Reading a nanobody's interface with a ribbon-helix-helix protein

The target is a small protein containing a ribbon-helix-helix domain. The site lies on two helical stretches and the short loop between them, where charged side chains flank small and nonpolar ones. The binder is a 121-residue nanobody, numbered straight along its chain rather than by an antibody scheme. All structures and binding outcomes here are computed, not measured.

Target sequence: MSEAPRKHSLTLGGHRTSVSLEDAFWTGFKELAAARGLGLNEAAREIDAARDPGTGLATAIRLAVLRHYRDR

Starting nanobody: EVQLVESGGGLVQPGGSLRLSCAASGSISRIETMAWYRQAPGKGRELVAGIFSDDDTVYADSVKGRFTISRDNAKNTLYLQMNSLRPEDTAVYYCAFGIYNEELKRLVQYWGQGTLVTVSS

Predicted structure:
Amino acid sequence: MSEAPRKHSLTLGGHRTSVSLEDAFWTGFKELAAARGLGLNEAAREIDAARDPGTGLATAIRLAVLRHYRDR
Amino acid sequence: EVQLVESGGGLVQPGGSLRLSCAASGSISRIETMAWYRQAPGKGRELVAGIFSDDDTVYADSVKGRFTISRDNAKNTLYLQMNSLRPEDTAVYYCAFGIYNEELKRLVQYWGQGTLVTVSS
Repeated sequence: MSEAPRKHSLTLGGHRTSVSLEDAFWTGFKELAAARGLGLNEAAREIDAARDPGTGLATAIRLAVLRHYRDR
Repeated sequence: EVQLVESGGGLVQPGGSLRLSCAASGSISRIETMAWYRQAPGKGRELVAGIFSDDDTVYADSVKGRFTISRDNAKNTLYLQMNSLRPEDTAVYYCAFGIYNEELKRLVQYWGQGTLVTVSS
């Protein structure tokens, strides 16, 4: 079950929200945030602000993580 | 104005240990992220380890189990304990802090000048 999504809490705009992400994507998200000099909430906020209409936050984070590693 | 100063680099034999320090000085507001990067000759800079304001951490796969990131918030100082060092760990190590800038209303990333770690017989 190491590939199953797990719930992670984030604060966006002063409000708590949660995303369900697989461990590999959550670890990748932390690496992305650190590489950008951002806290986890700030990195999520940037991804949230840039995502396409109709795309969920968890999906947007997965795509940002994919692009981060692809573009290394 | 923020300055970061790394220390603790040096020459060490394979299997040895070093502890790096990075002290921040100047007008320091809220620190959100602290990280160590390294750059070997002819290679790109890579994240080694990061620590966030809630003490959550992240490590590159190549250093997991050997390196430990930690911090002392009262001293605005970041540490990297490096154990079981290998020749491939040879690099210039940089610290970087993500610090909230009150005038700009955003996080700004600050970098140290680097400290050389050489792992060789």

Each variant makes replacements in the current lead, the best nanobody so far, and is compared with it.

In the computational model, does Val58Pro/Gly98Arg tighten or loosen the complex? It loosens it greatly. Val58 in CDR2 rests against target Lys30 and Glu31, while Gly98 in CDR3 only grazes target Gly37. The variant has no reliable pose. Proline may distort the backbone, or arginine may lack room, but their effects cannot be separated.

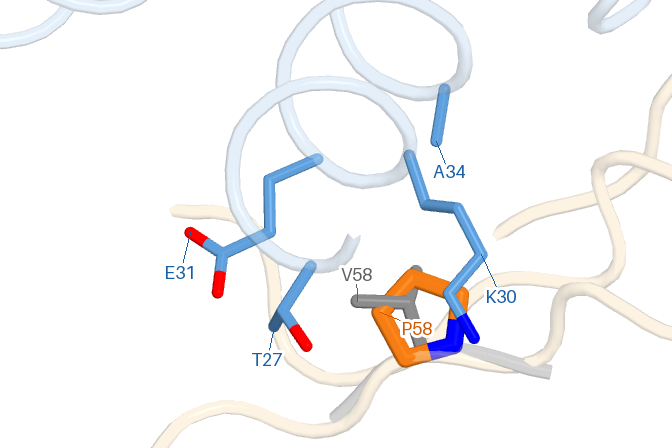
Val58Pro laid onto the earlier pose near target Lys30 and Glu31, with the old side chain gray, the new one orange and target residues blue. Here and below, any dashes link polar atoms that lie close in one sampled model; the text counts only contacts that most of the models share.

Is predicted binding enhanced by Thr33Ser? Yes, and this variant becomes the current lead. Thr33 in CDR1 touches target Ala34 and hydrogen-bonds to the backbone of target Leu38 and Gly39. Serine keeps only the Leu38 bond. Fewer contacts do not explain a gain, though a hydroxyl without the neighbouring methyl may fit the target's loop more easily.

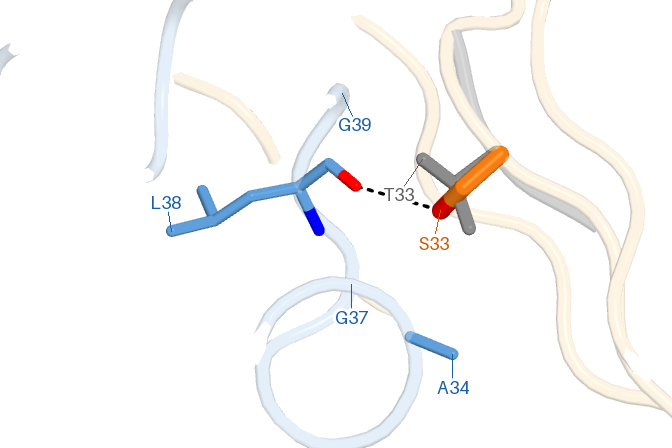
Thr33Ser beside target Ala34, Leu38 and Gly39.

What is the computed verdict on Gln109Arg? Strongly detrimental. Gln109 in CDR3 lies against target Gly37 and hydrogen-bonds to the backbone of target Ala34. Arginine keeps the Gly37 contact but bonds to the backbone of target Ala35 instead. So small a change hardly explains the loss, although arginine's length or charge may suit this helix end poorly.

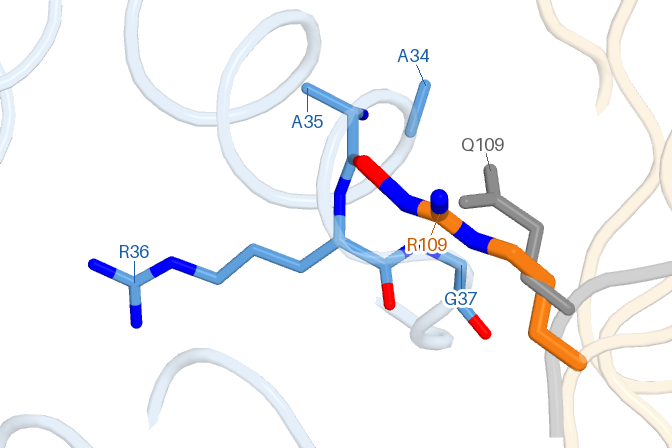
Gln109Arg beside target Ala34, Ala35 and Gly37.

Would you expect Phe52Gly to loosen the binder's hold? Yes, the predicted hold is far looser. The Phe52 ring in CDR2 covers target Lys30, Ala33, Ala34 and Leu40. Glycine has no side chain to cover this largely nonpolar patch, which probably explains why no dependable pose emerges.

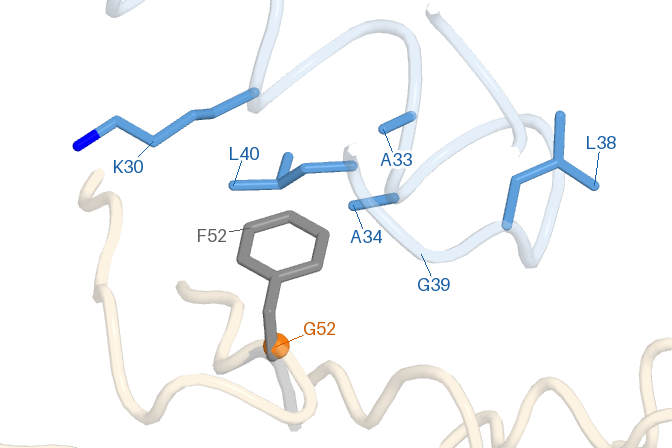
Phe52Gly laid onto the earlier pose near target Lys30, Ala33, Ala34 and Leu40.

Does Glu32Asp weaken or strengthen the modelled grip? It weakens it sharply, leaving the pose uncertain. Glu32 in CDR1 touches target Glu42 despite their like charges. Aspartate keeps the negative charge on a shorter arm, so it may lose the packing without relieving the repulsion.

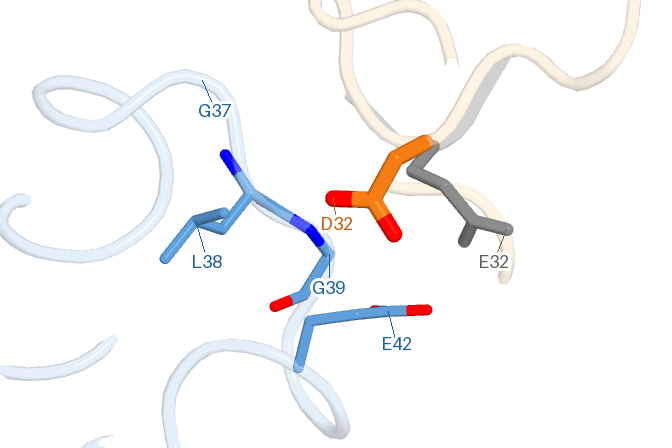
Glu32Asp laid onto the earlier pose near target Leu38 and Glu42.

Does Val58Trp/Gln109Glu make the computed complex tighter or looser? Much looser, with no trustworthy pose. Tryptophan adds bulk where valine meets target Lys30 and Glu31. Glutamate lacks the amide hydrogen that glutamine can donate to the backbone of target Ala34. Either change could be responsible.

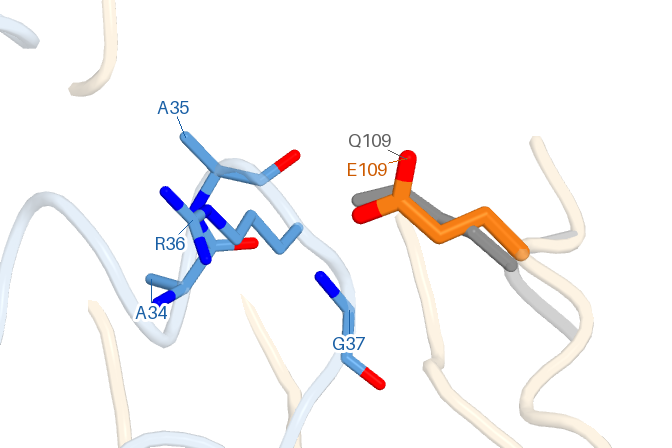
Gln109Glu laid onto the earlier pose near target Ala34 and Gly37.

Does Phe52Met enhance predicted binding? No, it greatly diminishes it, and the binder cannot be placed with confidence. Methionine is nonpolar but narrow and flexible. Together with the glycine result, this suggests that the patch around target Ala33, Ala34 and Leu40 needs the broad, rigid face of a ring.

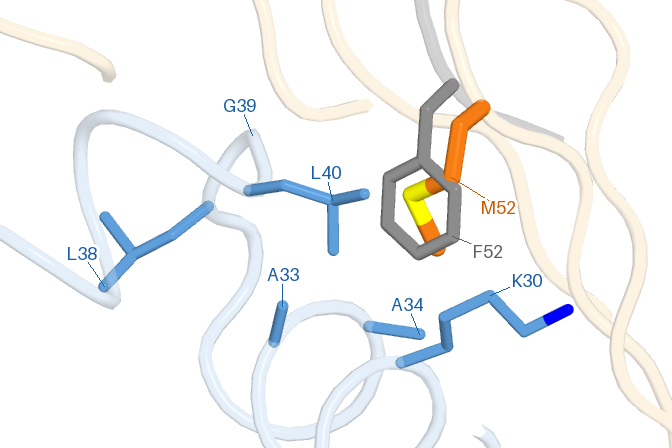
Phe52Met beside target Lys30, Ala33, Ala34 and Leu40.

How does the model judge Asp54Gly? Beneficial, and the current lead now carries Ser33 and Gly54. Asp54 in CDR2 only brushes target Leu40. Glycine makes no lasting contact, but the binder's Asp56 now reaches that leucine. Removing a charge beside a nonpolar residue, or freeing the loop's backbone, may let CDR2 settle better.

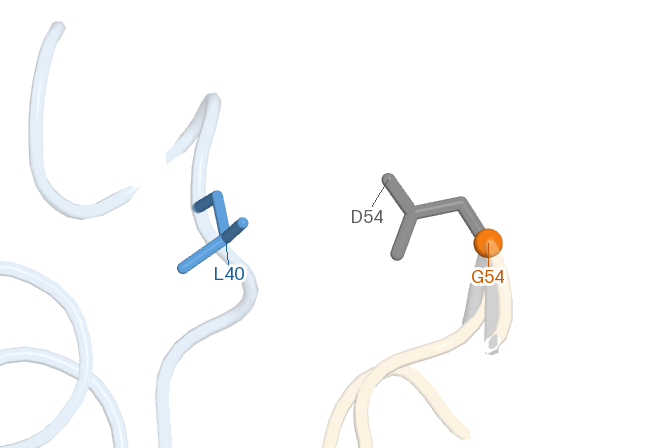
Asp54Gly near target Leu40.

Should Asp56Arg/Thr57Leu be expected to loosen the hold? Yes, severely, and the predicted pose becomes unreliable. In CDR2, Asp56 touches target Lys30 and Leu40 and forms a salt bridge with the lysine, while the Thr57 backbone hydrogen-bonds to that same lysine. Arginine would turn attraction into repulsion, a plausible cause, though the leucine may also contribute.

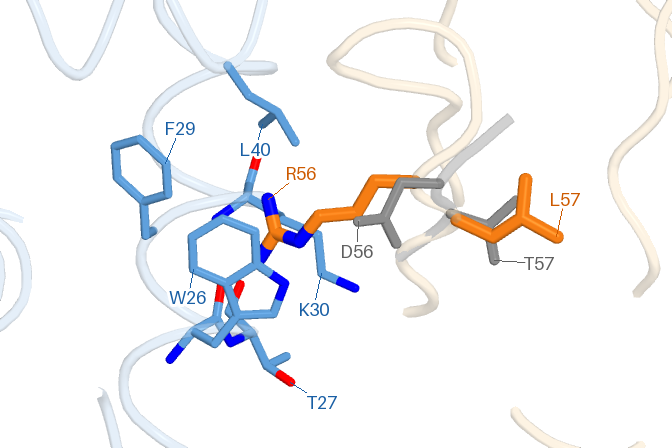
Asp56Arg/Thr57Leu laid onto the earlier pose near target Trp26, Lys30 and Leu40.

Is the computed grip weaker or stronger with Thr57Ser/Val58Ala? Far weaker, with no convincing pose. Serine could in principle keep the backbone bond to target Lys30, but alanine offers less surface to target Lys30 and Glu31. Both replacements also remove branched side chains that favor an extended strand. Neither is tested alone.

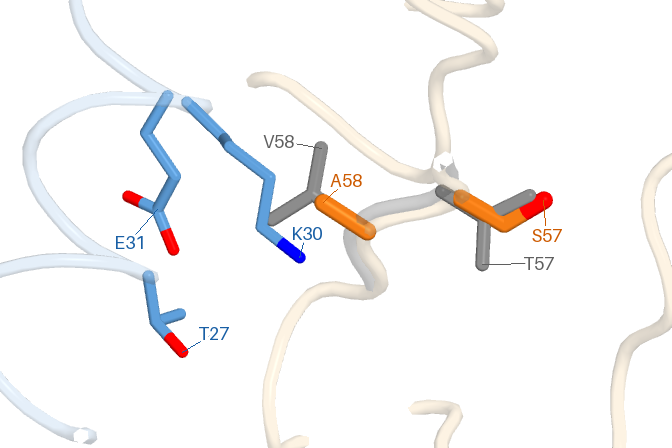
Thr57Ser/Val58Ala laid onto the earlier pose near target Thr27, Lys30 and Glu31.

In the model, does Glu32Leu tighten or loosen the complex? It loosens it. Leucine removes the like charge near target Glu42, but the pose shifts and Leu32 lands on target Glu22. The binder's framework Tyr37 loses its hydrogen bond to the backbone of target Ala34, and its Leu107 leaves target Glu42. These losses may outweigh the relief from repulsion.

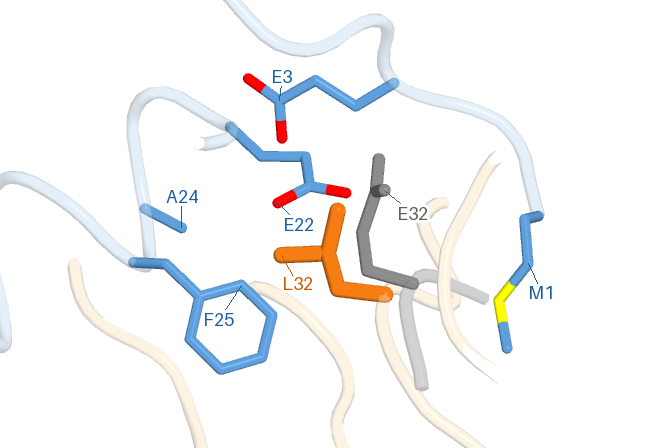
Glu32Leu near target Glu22, Ala24 and Phe25, with the old binder laid onto the new pose.

Is binding predicted to improve with Asp56Tyr/Gln109Asn? No, it falls steeply, and no pose is dependable. Tyrosine cannot form the salt bridge with target Lys30, and asparagine may be too short to reach the backbone of target Ala34. The blame cannot be assigned to either one.

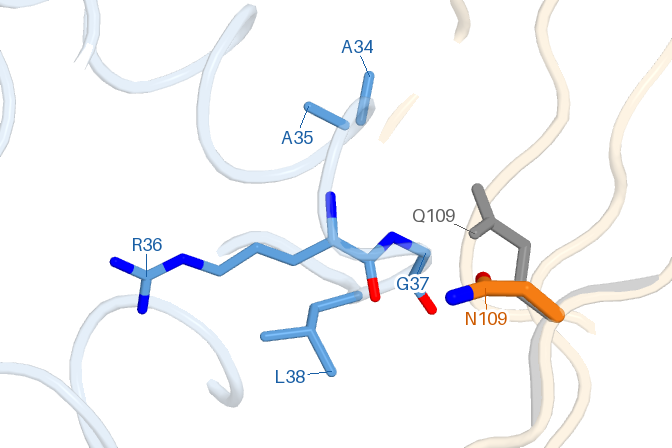
Gln109Asn laid onto the earlier pose near target Ala34 and Gly37.

What is the computed verdict on Gln109Arg now that Gly54 is present? Strongly detrimental again. The hydrogen bond once more moves from target Ala34 to Ala35. The binder's Glu32 gains contact with target Glu42 and its Leu47 with target Ala34, while its Asp56 loses target Leu40. The repeat suggests a poor match between arginine and this spot, though the contacts leave the size of the loss unexplained.

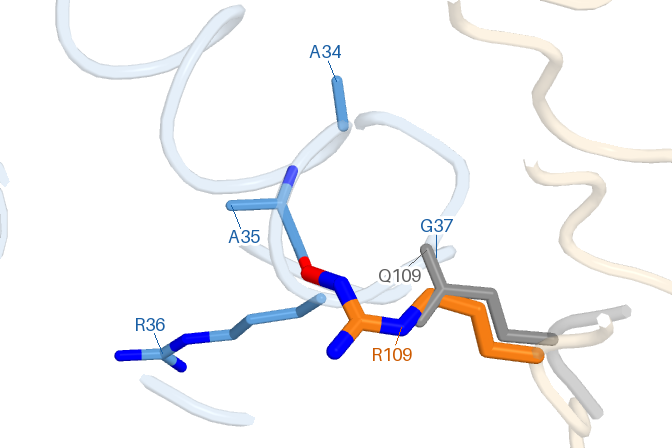
Gln109Arg in the Gly54 design, beside target Ala34, Ala35 and Gly37.

Would you expect Asp56Gln to loosen the hold? Yes, the modelled hold is looser. Glutamine keeps the contact with target Leu40, and it both touches and hydrogen-bonds to target Trp26, but it gives up target Lys30. The new contacts apparently do not make up for the salt bridge.

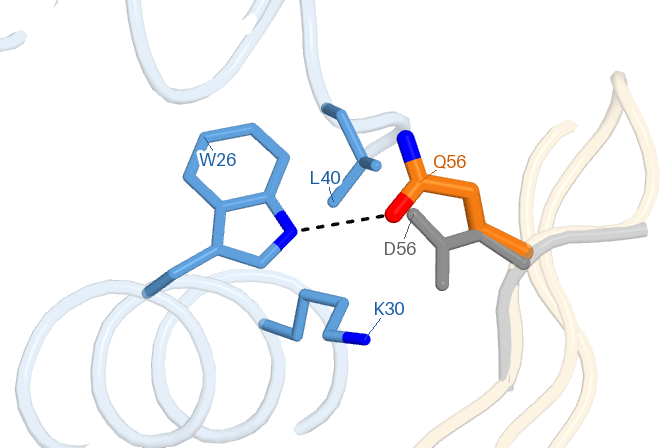
Asp56Gln among target Trp26, Lys30 and Leu40.

Does Glu32Leu/Leu107Pro weaken or strengthen the predicted grip? It strengthens it, and both replacements join the current lead. Leu32 now nestles against target Leu38 and Glu42, with no charge repulsion. In CDR3, Pro107 keeps leucine's contact with target Leu38 but not with Glu42, and the binder's Asp56 leaves target Leu40. Since Glu32Leu alone fares worse, the compact proline may make room for Leu32 or steady CDR3. Proline is not tested alone, so the gain belongs to the pair.

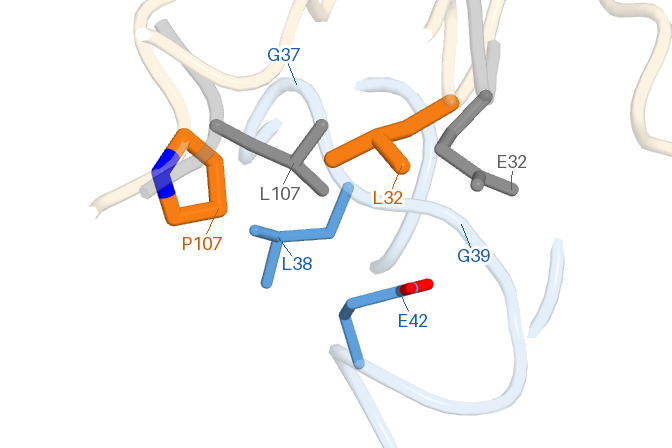
Glu32Leu/Leu107Pro beside target Leu38 and Glu42.

Does Leu32Arg tighten or loosen the computed complex? It loosens it. Arginine touches target Glu42 and forms a salt bridge with it, but loses leucine's contact with target Leu38. With Pro107 present, nonpolar packing seems to be worth more here than an exposed charge pair.

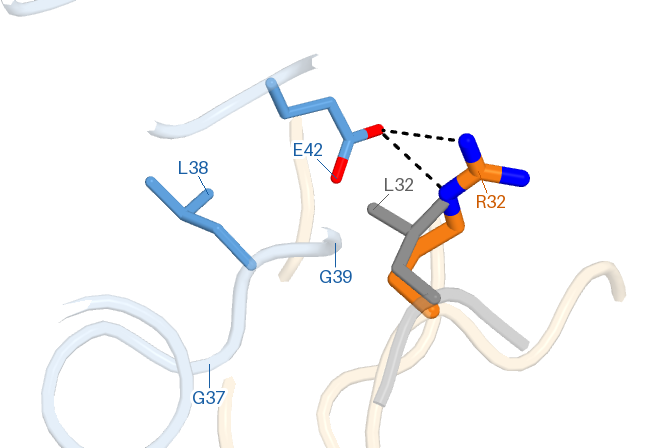
Leu32Arg beside target Leu38 and Glu42.

Is predicted binding enhanced by Leu32Glu/Ser33Thr? No, it is greatly diminished. With both starting residues restored, Glu32 only skims the target's loop, and Thr33 leans on target Gly37 and Leu38 without serine's hydrogen bond. The binder's Asp56 gains target Leu40 and its Pro107 gains target Glu42, apparently too little to compensate. The loss cannot be divided between the two replacements.

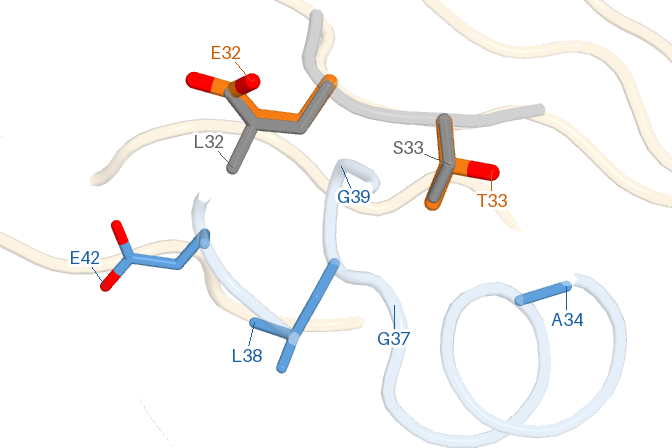
Leu32Glu/Ser33Thr beside target Gly37, Leu38, Gly39 and Glu42.

The best design overall carries Glu32Leu/Thr33Ser/Asp54Gly/Leu107Pro. It is predicted to bind far better than the starting nanobody, and its interface is modelled with confidence.

Final nanobody: EVQLVESGGGLVQPGGSLRLSCAASGSISRILSMAWYRQAPGKGRELVAGIFSGDDTVYADSVKGRFTISRDNAKNTLYLQMNSLRPEDTAVYYCAFGIYNEELKRPVQYWGQGTLVTVSS

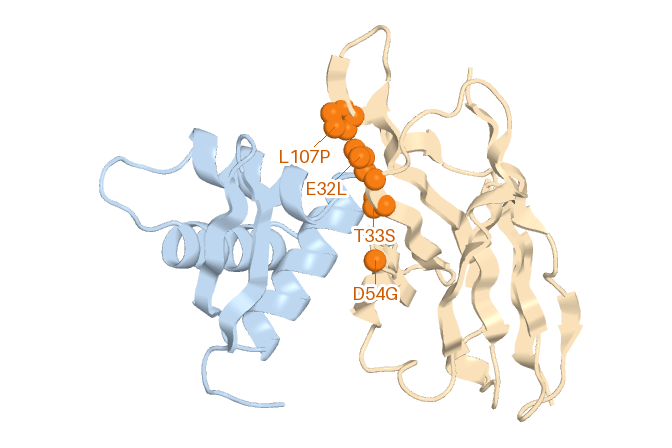
The whole final complex, with the target pale blue, the binder pale orange and the side chains that differ from the start as orange spheres.

Against this target, the predictions favor an aromatic ring at binder position 52, covering target Lys30, Ala33, Ala34 and Leu40, and aspartate at binder position 56, paired with target Lys30. The binder's Thr57 and Val58 also meet that lysine and are worth keeping, though they are only ever replaced as part of a pair. The target's backbone at Ala34 and Ala35 takes hydrogen bonds from the binder's Tyr37, with its Gln109 adding another at Ala34, while its Leu47 rests on target Glu31.

Around target Leu38, the predictions favor a small hydroxyl at binder position 33 and leucine at 32 together with proline at 107. Glycine is preferred to aspartate at binder position 54. They argue against glycine or methionine at 52, a charge of either sign at 32 once Pro107 is present, arginine at 109, and giving up the negative charge at 56.